Side-chain changes in a minibinder against an Oscillospiraceae thioesterase

The starting design is a 63-residue minibinder that rests two helices against a mostly looped surface of its target, a thioesterase superfamily protein (or one domain of it) from Oscillospiraceae. All structures and binding effects here are computed, and none has been tested experimentally.

Target: MEQENRSYTATEEVTPEKTAKAVGSGELEVYATPAMLALMEQAAAACLAPLLKEGETSVGAQIGSTHLSPSPLGATVRATATLLSFDGRTARFAVTAEDDFGKIGEGEHTRAVVGAQRFLQRMREKKPL

Starting binder: SMSFFDFMARLFTGPAKDPDYAKGARDLRRYYRENERSMTSDERRNARNALRWLERKAEEAAQ

Folding the sequences together gives this model.
């Protein structure tokens, strides 16, 4: 797959625990903005994974999106991450999300490539207890 | 006056377990008429698709 066409779509249902009410980001029982962002990040991680070397993983460094339209409990949501650039260390994505009524979100996301074992070791050193 | 997001969120979380799909369709049709000029193209598309869905549900409930 050529780099300009690489994308991945992640799908989920709006379950009660994914609502703004449940996550505490709002009072209404609609798909939470943080849940949409998490699905977008999941799509980007999956999109990037085949391009990584042995022992590497990626971590989210930045994500931003506008949540354009709410989705009700029980809706199917799809987030698509499209790789815009990747230099082996930093990957940038366009991210979109949609439900059965249309586009519900759009934005950008950046992931950083790290060595999995080395990254975890550094995290342990930050928290002695 | 009310944003598209807020209107649709209220529509989707409206009262009760016996949803009134026909009322939902009437309310959305009125919102669209009153706010169309200020709505984005994505909002208009979402609204039109939601209206078709509400009208279908209202017809199903009437049979």
């Amino acid at each position: 797959m050529e780099q300009e066409n690489r994308s991945y779509t992640a799908t989920e249902e709006v379950t009660p625990e994914k609502t703004a009410k449940a996550v505490g980001s709002g009072e209404l029982e609609v798909y939470a903005t943080p849940a949409m962002l998490a699905l977008m990040e999941q799509a980007a991680a999956a999109c990037l994974a085949p391009l990584l070397k042995e022992g590497e993983t990626s971590v989210g460094a930045q994500i931003g999106s506008t949540h354009l339209s709410p989705s009700p409990l029980g809706a199917t949501v799809r987030a698509t991450a499209t790789l815009l650039s990747f230099d082996g260390r930093t990957a940038r994505f366009a991210v979109t999300a949609e439900d059965d009524f249309g586009k519900i979100g759009e934005g950008e996301h950046t992931r950083a490539v790290v060595g999995a074992q080395r990254f975890l070791q550094r995290m342990r050193e930050k928290k002695p207890l | 006056s009310m944003s598209f997001f807020d209107f649709m969120a209220r529509l989707f979380t409206g009262p009760a377990k016996d949803p009134d799909y026909a009322k939902g369709a009437r309310d959305l049709r009125r919102y669209y008429r009153e706010n169309e000029r200020s709505m984005t193209s994505d909002e208009r598309r979402n609204a039109r698709n939601a209206l078709r869905w509400l009208e279908r549900k209202a017809e199903e409930a009437a049979q």

On binder helix 1, F5, M8, A9 and F12 surround target P70, while T13 touches target E29. On helix 3, N49, A50 and W53 meet target F101, N46 hydrogen-bonds to target S69 and K103, and D42 forms a salt bridge with K103. Each variant is made from and compared with the template, the best design so far. Changed residues always belong to the binder.

1. F5→L + F12→L replaces two aromatic rings on helix 1. F5 lies against target H67, S69 and P70, and F12 against P70, S71, P72 and F101. Predicted affinity decreases sharply, and the variant cannot be placed reliably on the target. Leucine is hydrophobic but may lack the broad face that suits packing against prolines. The two changes cannot be judged separately here.

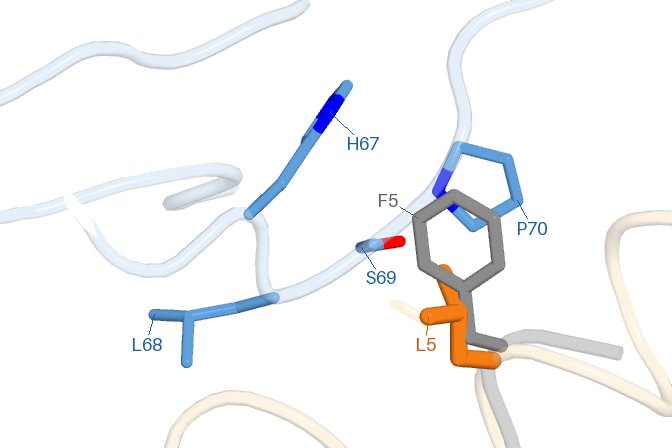
F5→L beside target H67, L68, S69 and P70, with the old side chain in gray, the new one in orange and target residues in blue. Throughout, dashed lines are the polar contacts of just the one model drawn; the text follows the consensus of the predictions, so the two can differ.

2. N46→T + N49→T alters two helix 3 amides. N46 hydrogen-bonds to target S69 and the K103 backbone, and N49 to the F101 backbone. The pair is predicted to destabilize the complex. T46 only grazes the target, while T49 still leans on F101 without a hydrogen bond. Threonine is probably too short to reach the same partners.

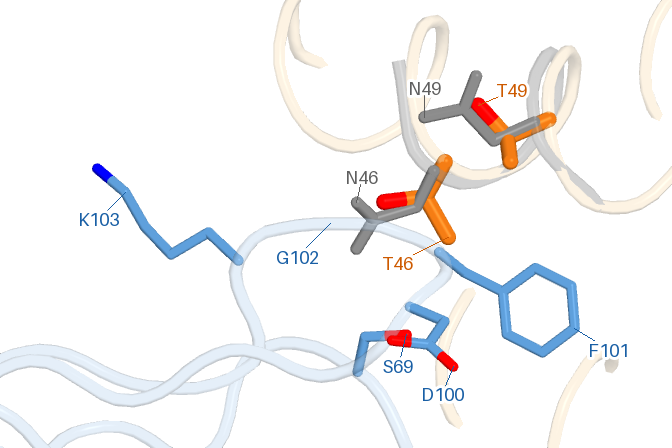
N46→T + N49→T with target S69, F101, G102 and K103.

3. F5→L + F12→Y puts leucine in place of the ring on target H67, S69 and P70, and adds a hydroxyl to the ring on P70, S71, P72 and F101. The combination is predicted to be harmful, and its binding arrangement is uncertain. F5→L, shared with variant 1, is a suspect, although the hydroxyl could also contribute.

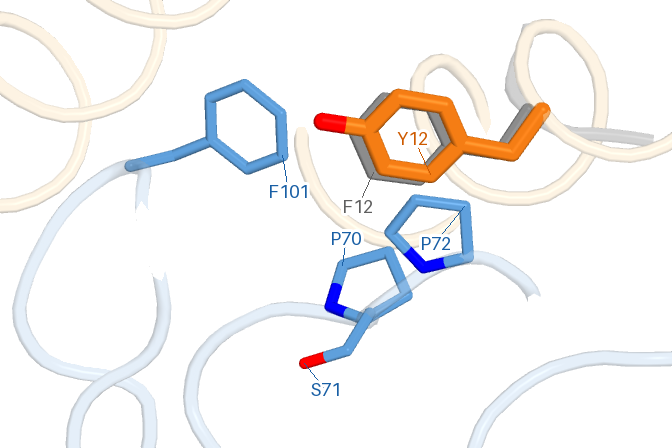
F12→Y with target P70, S71, P72 and F101.

4. T13→D + E59→R changes a helix 1 residue touching target E29 and a helix 3 residue with no lasting target contact. Predicted affinity increases greatly, and this variant becomes the template, carrying both changes forward. D13 packs against target L28 and hydrogen-bonds to the E29 backbone, while F5 gains contact with L68. R59 stays clear of the target. The new hydrogen bond plausibly secures helix 1, but neither change is isolated.

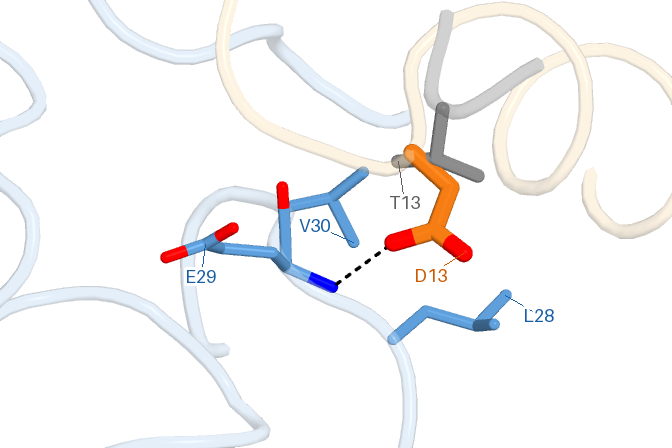
T13→D with target L28, E29 and V30.

5. D13→Y + N49→F substitutes aromatic rings for the residues that hydrogen-bond to the backbones of target E29 and F101, respectively. This is predicted to destabilize the complex severely, and no dependable placement emerges. The larger side chains may disrupt both polar attachments, one on each helix.

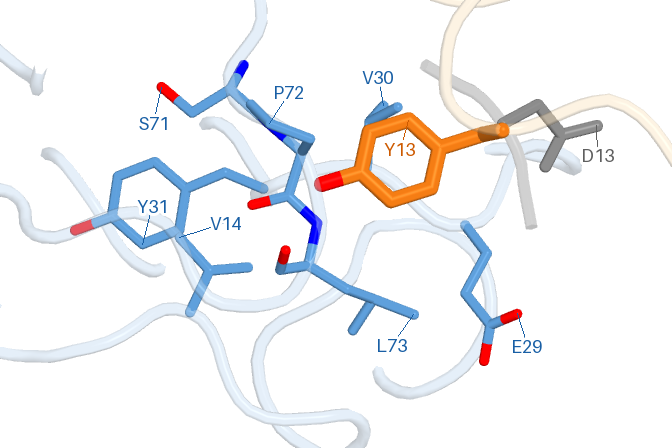
D13→Y overlaid on the template's pose, near target E29, V30, Y31 and P72.

6. F4→H + F5→L changes neighbors on helix 1. F4 only brushes target L68 and S69, whereas F5 covers H67 through P70. The pair is predicted to be very harmful, leaving the binder's position unresolved. Leucine at position 5 again accompanies a loss, which suggests that the ring matters, though an effect of H4 cannot be excluded.

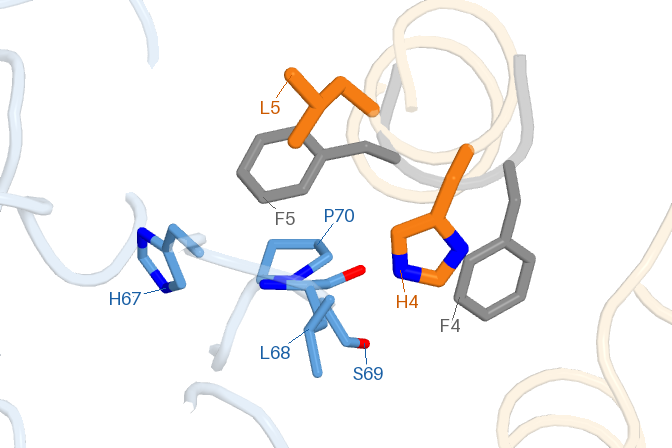
F4→H + F5→L overlaid on the template's pose, with target H67, L68, S69 and P70.

7. F12→R + P15→L replaces the ring on target P70, S71, P72 and F101, along with a proline that skims E29 and L73. Predicted affinity decreases steeply, and the binder sits differently. R12 touches target S69, P70 and F101, hydrogen-bonds to the P70 backbone and forms a salt bridge with D99. L15 meets F101. These contacts apparently fail to compensate for the original fit.

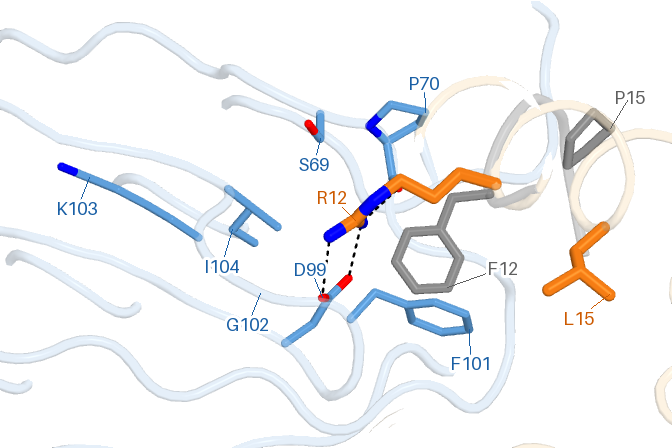
F12→R + P15→L with the old binder overlaid on the new pose, near target S69, P70, D99 and F101.

8. N49→D makes an acid of the amide that packs against target F101 and hydrogen-bonds to its backbone. The change is predicted to be strongly harmful. D49 keeps the packing but loses the hydrogen bond. Aspartate has nearly the same shape but no side-chain donor, so the amide NH₂ is probably what this site needs. A negative charge near target D100 may add to the cost.

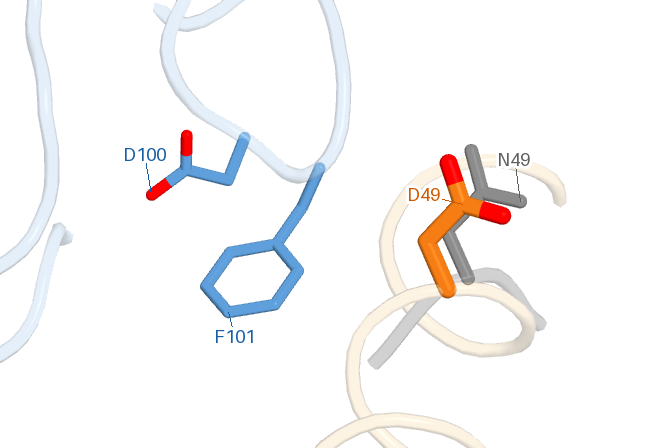
N49→D with target D100 and F101.

9. D13→S shortens the side chain that touches target L28 and hydrogen-bonds to the E29 backbone. A large decrease in predicted affinity follows. S13 still meets L28, but the hydrogen bond is gone. Like the original threonine, serine seems to lack the reach or geometry for that bond, which supports a role for D13 in the gain of variant 4.

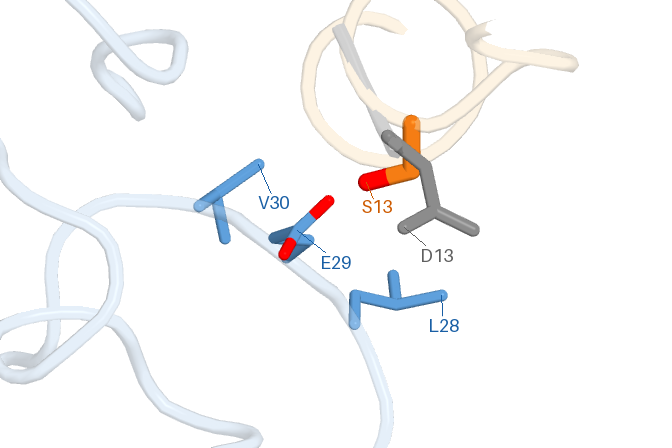
D13→S with target L28, E29 and V30.

10. F12→Y + G14→A adds a hydroxyl to the ring on target P70, S71, P72 and F101, and a methyl group to a glycine that grazes E29 and L73. The pair is predicted to be harmless, with no clear gain, so the template stays. Y12 keeps all four partners, and A14 has no persistent contact. Either ring appears to fit, pointing to F5→L as the likelier problem in variant 3, although that variant used the earlier template.

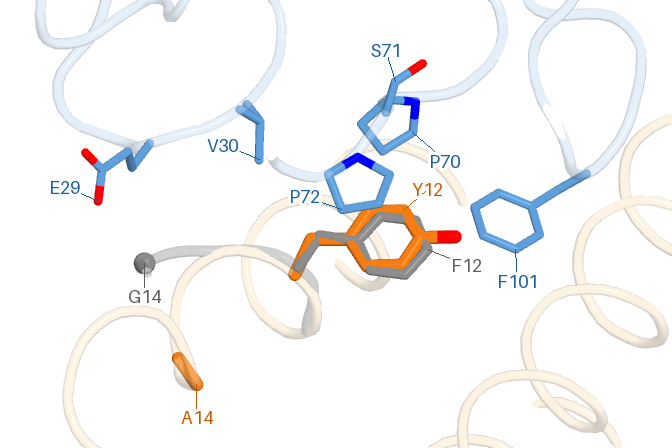
F12→Y + G14→A with target E29, P70, S71, P72 and F101.

11. D13→N + N46→S alters the residue bonded to the target E29 backbone and the one bridging target S69 and K103. Together they are predicted to destabilize the complex markedly. N13 preserves both the L28 contact and the hydrogen bond, whereas S46 loses its position's hydrogen bonds and packs only on F101. Shortening position 46 is the more visible cause, but removing the charge at 13 may also matter.

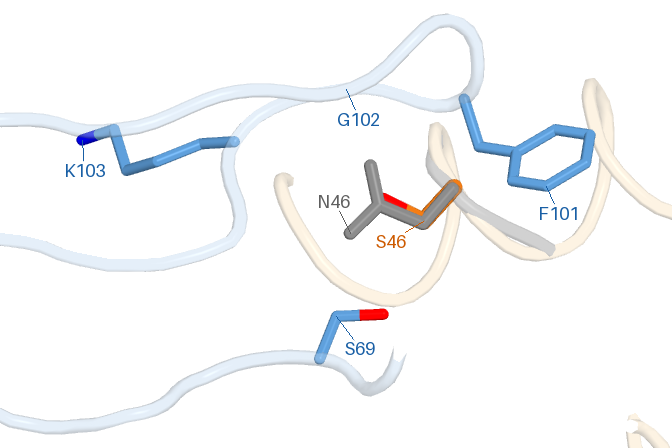
N46→S with target S69, F101, G102 and K103.

12. G14→A alone changes the glycine in marginal contact with target E29 and L73. Predicted affinity is essentially unchanged, and the template keeps glycine. A14 makes no consistent target contact, so the methyl group seems neither to clash nor to contribute. By comparison, F12→Y is probably close to neutral in variant 10.

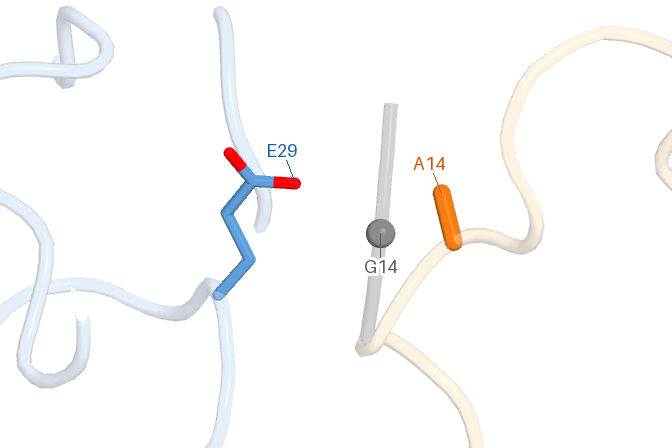
G14→A with target E29.

13. F5→K puts a flexible, charged chain in place of the ring covering target H67 through P70. It is predicted to be highly harmful. K5 hydrogen-bonds to the H67 backbone but gives up the packing. Elsewhere, N46 loses its contact with target G102 and its bond to K103, and D13 lies near the like charge of E29. The ring probably helps seat both helices, a role that one hydrogen bond does not replace.

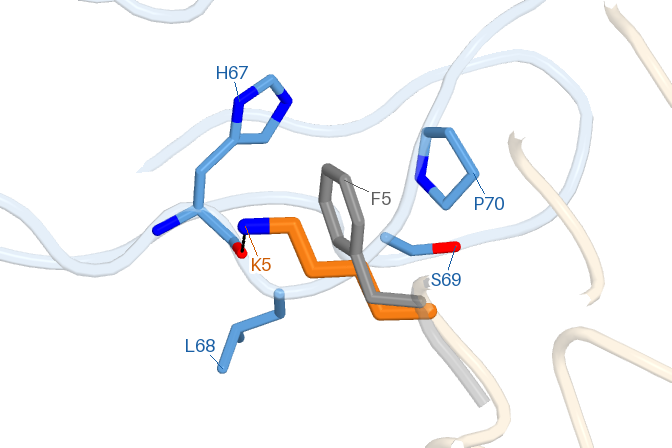
F5→K with target H67, L68, S69 and P70.

14. D13→W introduces the largest side chain where aspartate meets target L28 and the E29 backbone. Predicted affinity decreases drastically, and the modeled complex has no trustworthy arrangement. Tryptophan cannot accept a hydrogen bond as aspartate does and may crowd the loop, consistent with the tyrosine in variant 5.

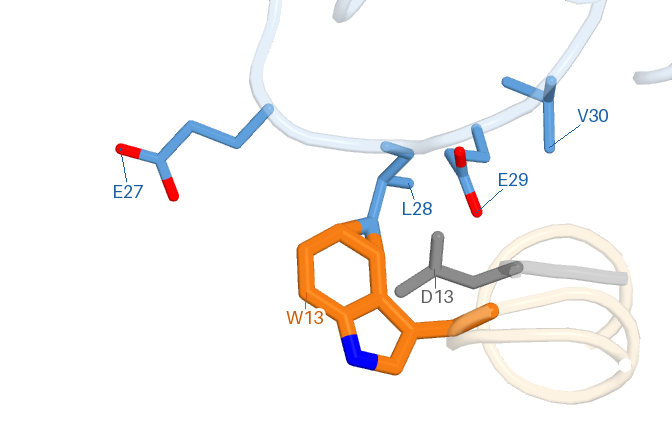
D13→W with target E27, L28, E29 and V30.

15. A9→P + A50→G changes two small helical residues, which rest on target P70 and F101, respectively. The pair is predicted to destabilize the complex greatly, with the binder's location left in doubt. Proline interrupts helical hydrogen bonding, while glycine adds flexibility and removes a packing methyl group. Either could disturb the binding face.

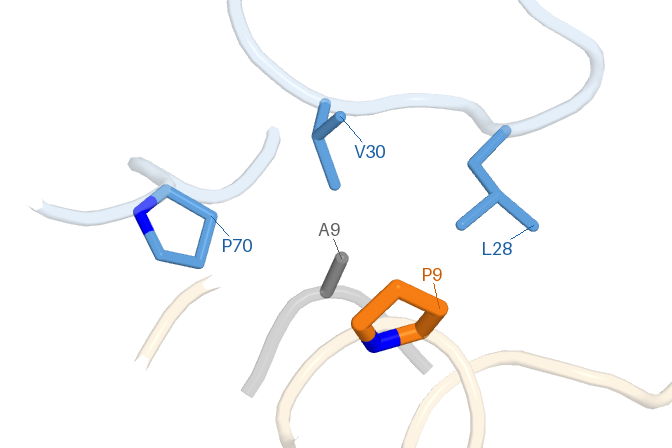
A9→P with target L28, V30 and P70.

16. D42→V + R45→W removes the acid paired with target K103 and enlarges a helix 3 residue that only brushes F101. The result is predicted to be very harmful. V42 touches K103 without a salt bridge, and W45 merely skims F101 and G102. A9 gains target V30, but F12 loses P70 and S71, and N46 loses its bond to S69. The disturbance appears to spread across the interface and cannot be assigned to one change.

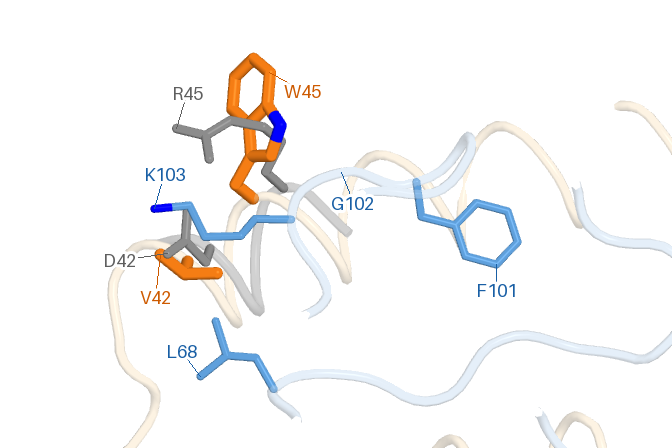
D42→V + R45→W with target L68, F101, G102 and K103.

17. R45→L + N46→L places leucines at a position lightly touching target F101 and at the one bridging S69 and K103. Predicted affinity decreases substantially, and the model settles on no credible placement. Leucine cannot make the side-chain hydrogen bonds of N46, a likely cost, though this position is never varied alone.

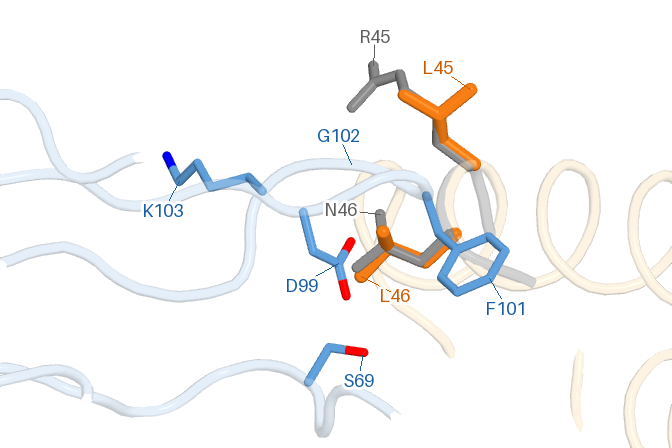
R45→L + N46→L overlaid on the template's pose, with target S69, F101, G102 and K103.

18. P19→G replaces a proline in the binder loop after helix 1 that has no sustained target contact. The change is predicted to stabilize the complex greatly, and the variant becomes the template. G19 also stays off the target, but K17 now forms a salt bridge with target E29, and A9 reaches V30. D13 lies close to the like charge of E29. A freer loop may let the end of helix 1 settle, with K17 offsetting that repulsion.

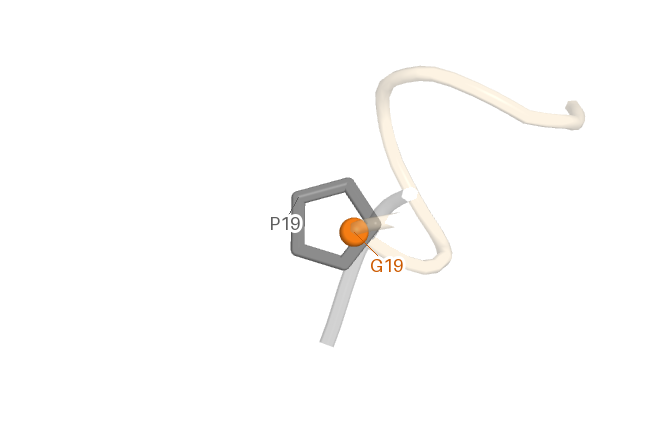
P19→G, with no target residue close enough to be drawn.

Variant 18 is the best design overall. It carries T13→D + P19→G + E59→R, has a confidently modeled interface and is predicted to bind far better than the starting design.

Final binder: SMSFFDFMARLFDGPAKDGDYAKGARDLRRYYRENERSMTSDERRNARNALRWLERKAREAAQ

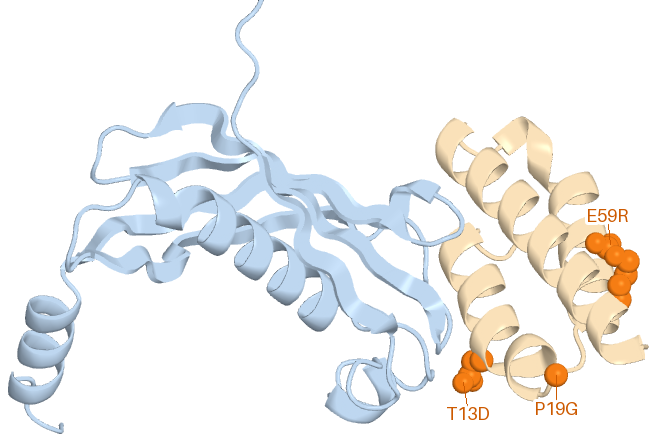
The whole final complex, with the target in pale blue, the binder in pale orange and side chains that differ from the start as orange spheres.

Against this target, the predictions favor aromatic packing flanked by precisely placed polar groups. The target stretch from H67 to P72 suits phenylalanine at binder position 5 and phenylalanine or tyrosine at 12, with M8 and A9 filling in around P70. Binder A50 and W53 cover target F101. Asparagines are favored at 46, for target S69 and the G102 and K103 backbone, and at 49, for the F101 backbone. Aspartate at 13 engages the target E29 backbone, while K17 pairs with its charge, apparently helped by glycine at 19. D42 is best kept beside target K103, although its salt bridge is not evident in the final model. Position 14 accepts glycine or alanine.

The predictions argue against lysine at 5, serine or bulky rings at 13, and an acid at 49. With less certainty, because the changes come in pairs, they also disfavor leucine at 5, non-aromatic residues at 12, shorter or nonpolar side chains at 46, and helix-weakening residues at 9 and 50.